Side-chain replacements in a minibinder against a clostridial helix-turn-helix domain

A tyrosine on one of the helices of this Clostridium helix-turn-helix domain was the most distinctive residue of the site, lying against both the first and fourth helices of a 73-residue minibinder. The structures and binding effects described here were all inferred by computation, not observed in experiments.

Target sequence: MNNKFLFEEFKKKNITISKLACECKLAYATCYDILSGKKKNPSISSVHKIASYLNISIDKLMEDGSDEKSCIED

Starting binder sequence: SPEAQVYGLLKSPEAKRLFRETVRAIRGGASKSTVEGMIKEVAKAIPDKSTADIASAFLRDLFIEVAQARAAG

Here is the predicted structure of the unmutated complex.
């Protein structure tokens, strides 16, 4: 997951993690761990809720560098 | 609630007490400098760095939210 992209989009919204967690109906620690990059394999459900609230593309968020090369090298 | 969830992560009685005192101070209108000092003391009472970071972030969020509510009134 592109955590840098996620955090930058979060910062643009100018909201607190508490606000995000409440609006997404996720635990505070879950949102914190996802945004901080501490959770390396967050659930797709949690990521989807955050991306939907922030109005960002989940495809773009899940776009790591390996996907661009895997079309040929897989 | 976010407050109850974060409180539930704390293991020591000292961390729990300091967390609650900090929440009360924020809601009572304590200054930014006072709250930052209290947050540092909460973090020092939490040996697990990950938990300490989560607790500190929550308390800063609460301070921002309370400050915004006062400005909107």
């Amino acid at each position: 997951m592109n955590n840098k992209f996620l955090f930058e989009e979060f910062k643009k919204k100018n909201i607190t993690i508490s606000k995000l967690a409440c609006e997404c109906k996720l635990a505070y620690a879950t949102c914190y761990d996802i945004l901080s990059g501490k959770k390396k394999n967050p659930s797709i459900s949690s990521v989807h809720k955050i991306a939907s609230y922030l109005n960002i593309s989940i495809d773009k968020l899940m776009e790591d560098g390996s996907d661009e090369k895997s079309c040929i090298e897989d | 609630s976010p407050e109850a969830q974060v409180y539930g992560l704390l293991k020591s009685p000292e961390a729990k007490r300091l967390f609650r005192e900090t929440v009360r101070a924020i809601r009572g209108g304590a200054s930014k400098s006072t709250v930052e000092g209290m947050i540092k003391e909460v973090a020092k009472a939490i040996p697990d760095k990950s938990t300490a970071d989560i607790a500190s972030a929550f308390l800063r969020d609460l301070f921002i939210e309370v400050a915004q509510a006062r400005a909107a009134g």

That tyrosine was the target's Y28. The binder approached it with P2, Q5 and V6 from helix 1, and with I54, A57, F58 and D61 from helix 4. Helix 4 also reached the target's Y32 and K38 on one side, and T16, I17 and S18 on the other. Each trial made one replacement in the running best, initially the starting design.

With D61H, the first trial gave what was likely a far poorer binder. The aspartate had hydrogen-bonded to the target's Y28 and to the backbone of I17 and S18, whereas the histidine variant could not be placed reliably. A carboxylate suits the exposed backbone amides at the start of a helix, and an imidazole probably could not take over that role.

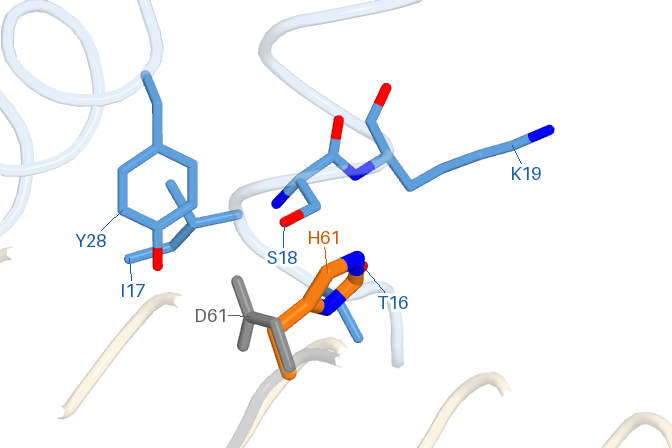
D61H laid onto the earlier pose near target T16, I17, S18 and Y28, with the old side chain gray, the new one orange and target residues blue. Only one of the repeated predictions is pictured each time, with dashes for its possible hydrogen bonds; only those that persist from model to model count as bonds in the text.

The predicted affinity for E65Y declined from the running best. The glutamate had rested against the target's T16 and hydrogen-bonded to it. No dependable arrangement emerged with tyrosine, whose rigid ring may have been a poor match for this small polar partner.

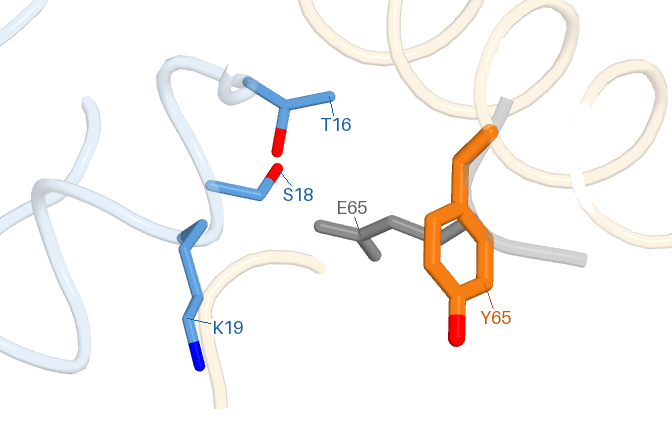
E65Y near target T16, S18 and K19.

If I54L were introduced, binding was predicted to weaken. Leucine lay against the same target residues as isoleucine, Y28, A29 and Y32, so the contacts did not explain the loss, although branching may have affected the fit.

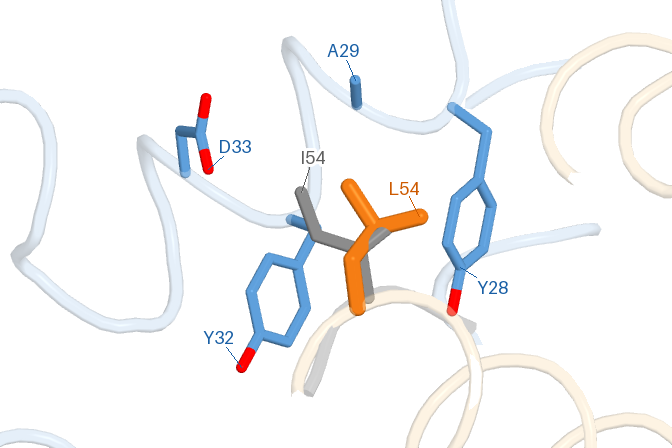
I54L near target Y28, A29 and Y32.

One would expect the E65S variant to bind more weakly than the running best. Serine only grazed the target's T16 and lost the hydrogen bond, suggesting that it was polar but too short.

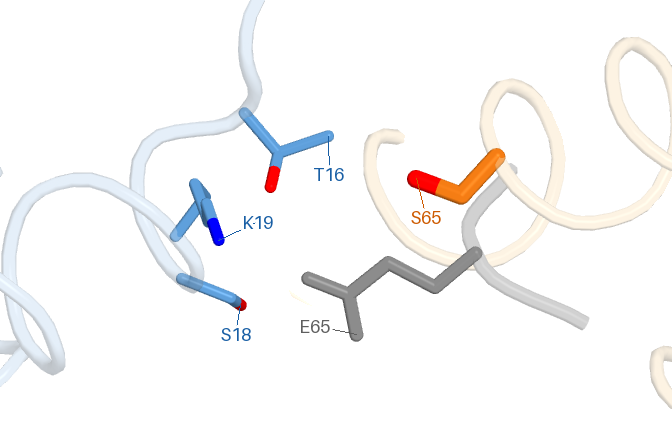
E65S near target T16, S18 and K19.

F58M likely made a better binder and was carried forward. Both residues pressed against the target's Y28 and hydrogen-bonded to it through their own backbone. The unchanged contacts left the gain unexplained, though a flexible, unbranched methionine may have settled more easily against the ring.

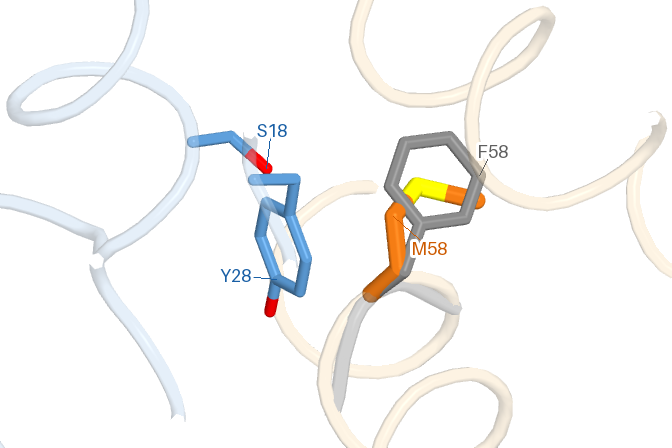
F58M near target S18 and Y28.

For P2E, the computed affinity fell below that of the new running best. Proline had touched the target's S18, C22 and Y28, while glutamate lost C22 and added no polar bond. A compact nonpolar ring apparently suited this patch better than a charged chain.

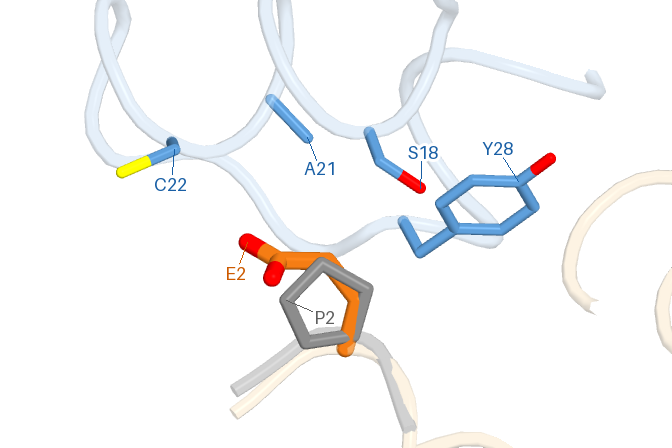
P2E near target S18, C22 and Y28.

With D53Q, binding was expected to stay about the same, and the replacement was not kept. In the running best the aspartate leaned on the target's Y32; glutamine instead hydrogen-bonded to K38, a seemingly even exchange.

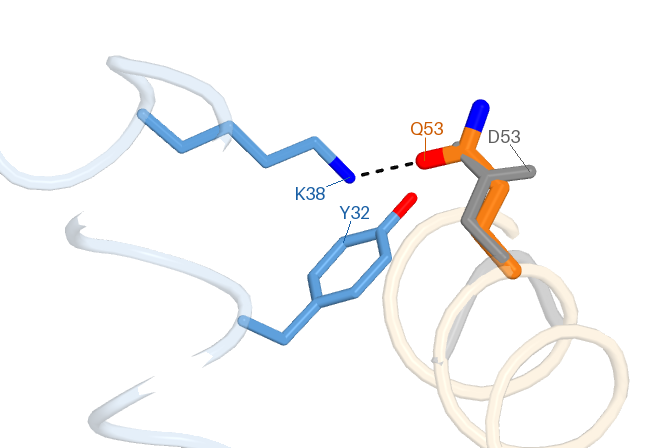
D53Q near target Y32 and K38.

The D61E variant would be expected to bind more weakly. Glutamate preserved the hydrogen bonds that aspartate now made to the target's S18 and Y28 and to the backbone of I17 and S18. Elsewhere, however, the binder's A57 lost its backbone bond to Y28, and I64 and E65 no longer nestled against T16. The extra methylene probably nudged helix 4 out of position.

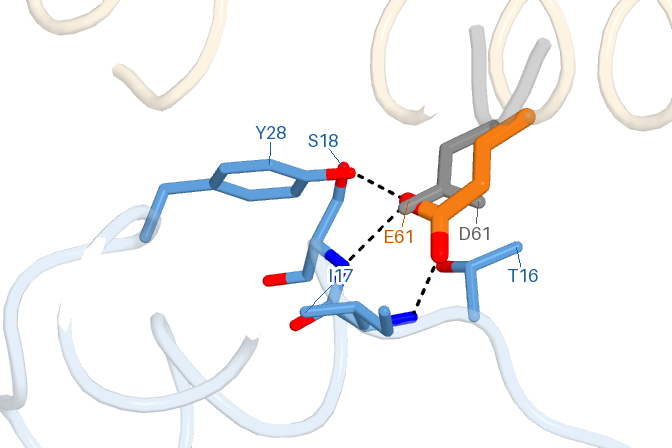
D61E near target T16, I17, S18 and Y28.

A57I was likely a far poorer binder than the running best. Alanine had sat against the target's Y32, its backbone hydrogen-bonded to Y28, but the isoleucine variant had no trustworthy placement. Branching so near the backbone may have crowded the two tyrosines.

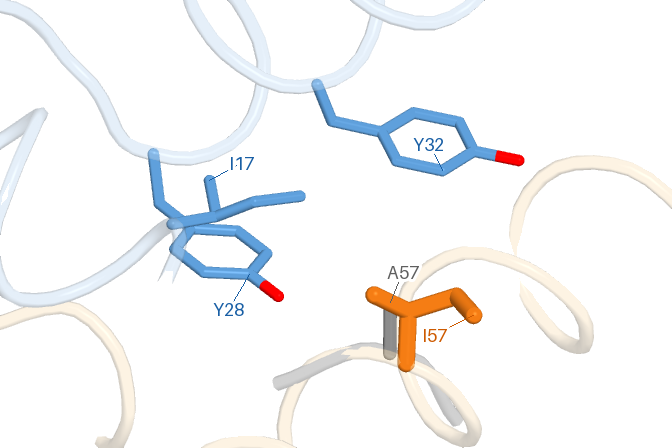
A57I near target I17, Y28 and Y32.

The affinity estimate for E65R dropped steeply. The glutamate's hold on the target's T16 gave way to an uncertain complex. Arginine reversed the charge near the target's K19 and could not accept a hydrogen bond as a carboxylate does, either of which might have contributed.

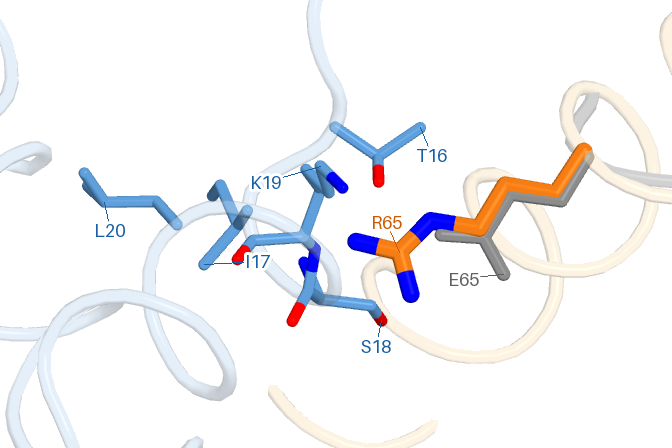
E65R laid onto the earlier pose near target T16, S18 and K19.

Introducing D61W was predicted to weaken binding greatly. No reliable complex was obtained, and the large indole presumably could neither fit the aspartate's space nor reproduce its bonds to the target's I17, S18 and Y28.

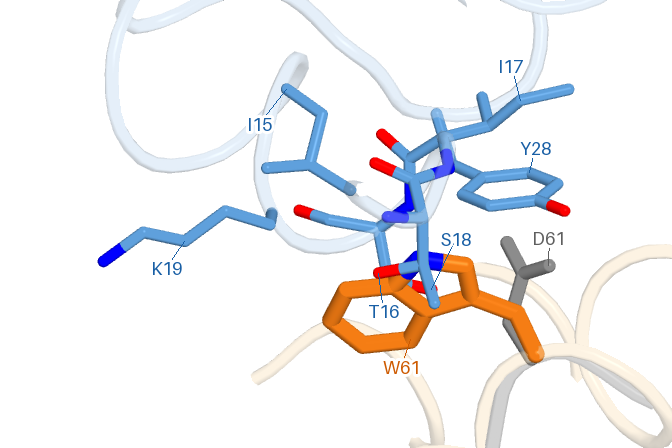
D61W laid onto the earlier pose near target T16, I17, S18 and Y28.

One would expect the M58I variant to bind far more weakly than the running best. Methionine had lain along the target's Y28, whereas isoleucine left the binder's position unresolved. Phenylalanine had also been accommodated here, so the likely difficulty was branching at the first side-chain carbon rather than size.

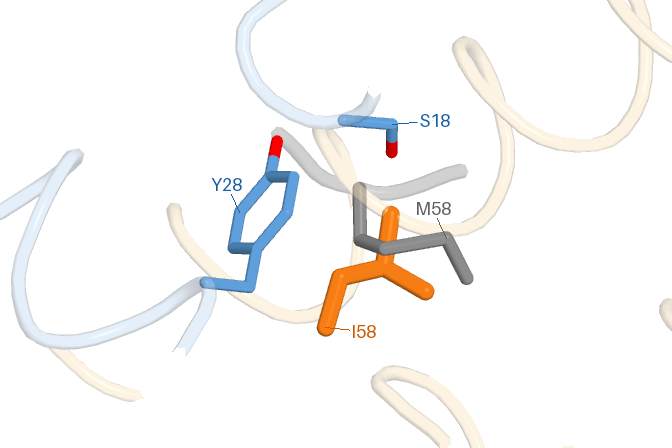
M58I near target S18 and Y28.

P13E was likely on par with the running best and was not retained. Neither residue at this position in helix 2 made lasting contact with the target, consistent with a site outside the interface.

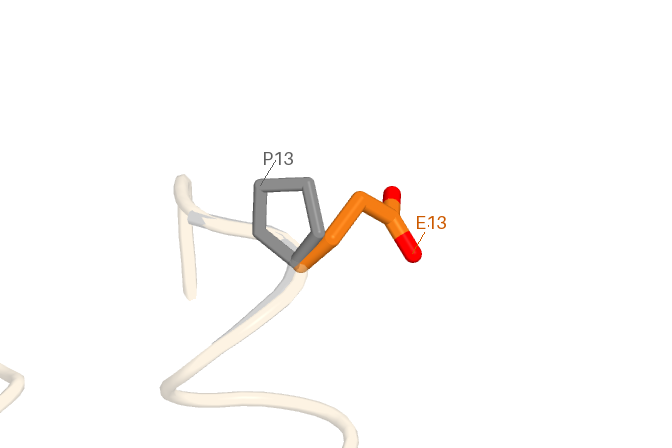
P13E, with no target residue near enough to be drawn.

The modelled affinity for Q5N declined. Asparagine kept the glutamine's hydrogen bond to the target's Y28 backbone and even added contact with A27. The contacts therefore did not account for the result, though the shorter chain may have strained to make the same bond.

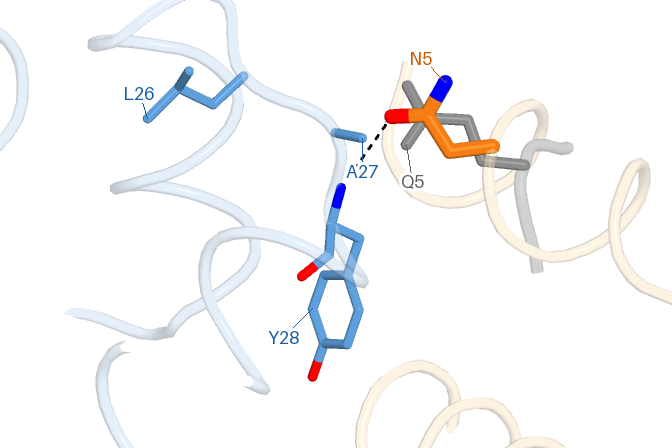
Q5N near target A27 and Y28.

If Q68R were introduced, binding was predicted to improve, and this variant became the running best. Glutamine had made no persistent contact, while arginine hydrogen-bonded to both the side chain and the backbone of the target's N14. Its length and multiple donors plausibly extended the reach of helix 4 to this loop.

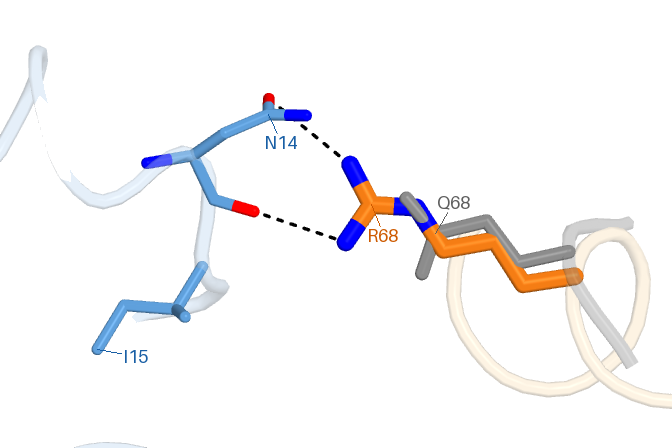
Q68R near target N14 and I15.

Tried again in this background, D53Q would be expected to bind about as tightly as the running best, and it was again set aside. A salt bridge to the target's K38 became a neutral hydrogen bond, implying that the charge pairing contributed little.

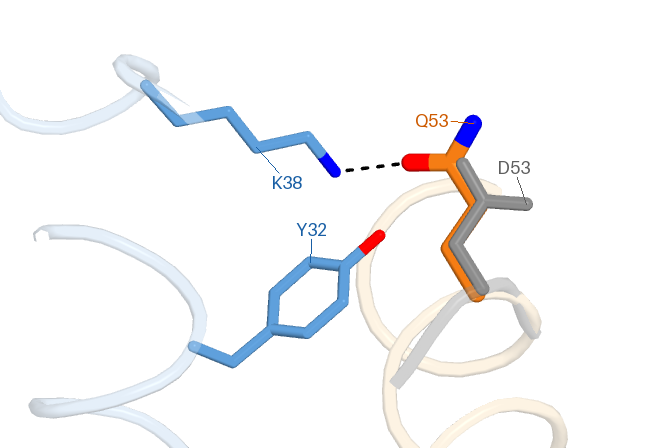
D53Q near target Y32 and K38.

A57R likely made a better binder and was carried forward. Arginine gave up the alanine's backbone bond to the target's Y28 but kept contact with Y32, added I17 and I72, and formed a salt bridge with E73. The binder's R60 also paired with E73, and D61 gained contact with the Y28 side chain. Unlike isoleucine, arginine is slender near the backbone, which may have let it pass along the nonpolar residues and deliver its charge beyond them.

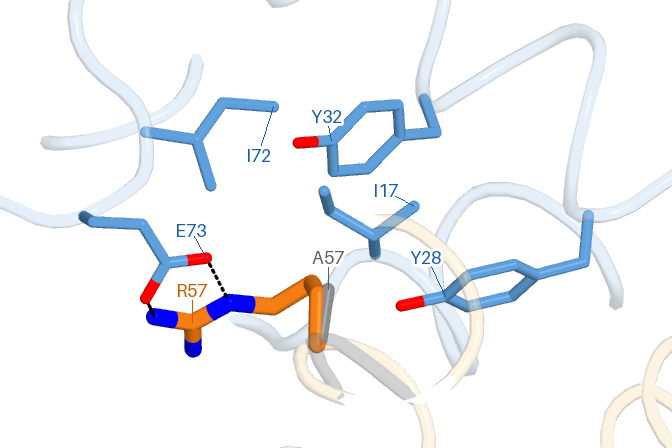
A57R near target I17, Y32, I72 and E73, with the old binder laid onto the new pose.

For R68P, the predicted affinity showed no real departure from the running best, and arginine was retained. Proline lost both hydrogen bonds to the target's N14 and made no lasting contact of its own, besides being generally unfavorable in a helix. The contacts did not explain this tolerance, which cautioned against treating the N14 bonds as essential once R57 was present.

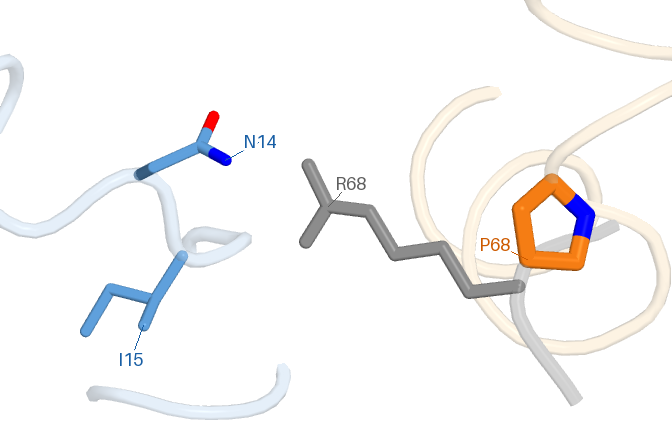
R68P near target N14 and I15.

The best design overall combined F58M, Q68R and A57R. It was predicted to bind far better than the starting design, and its interface was modelled with confidence.

Final binder sequence: SPEAQVYGLLKSPEAKRLFRETVRAIRGGASKSTVEGMIKEVAKAIPDKSTADIASRMLRDLFIEVARARAAG

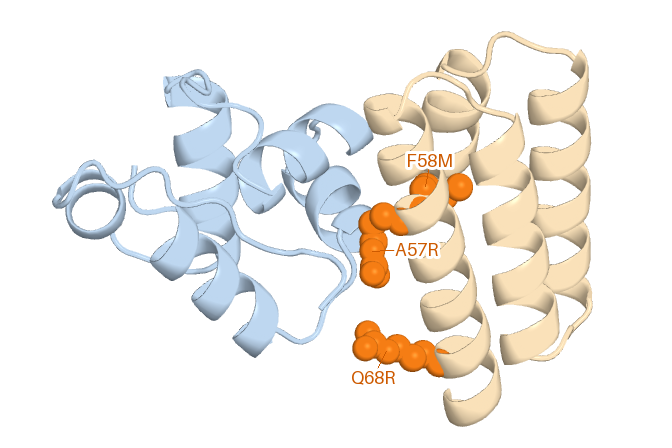
The whole final complex, with the target pale blue, the binder pale orange and the side chains that differ from the start as orange spheres.

Taken together, the predictions favored a binder that enclosed the target's Y28 in closely fitted, mostly nonpolar side chains: proline at 2, valine at 6, isoleucine at 54 and methionine at 58, with glutamine at 5 bonding to the tyrosine's backbone. Beside this cluster they favored aspartate at 61 for the target's I17, S18 and Y28, and glutamate at 65, alongside I64, for T16. Arginine at 57, accompanied by R60, extended the interface to the target's I72 and E73. Arginine at 68 offered a less certain benefit at N14, while positions 13 and 53 were indifferent to the replacements tried.

The predictions most strongly disfavored rings at 61, isoleucine at 57 or 58, and a positive charge at 65. Tyrosine or serine at 65 and glutamate at 2 also fared worse. Even the conservative I54L, D61E and Q5N lowered the computed affinity, suggesting that this target asked for the appropriate length and shape of side chain as well as the appropriate chemistry.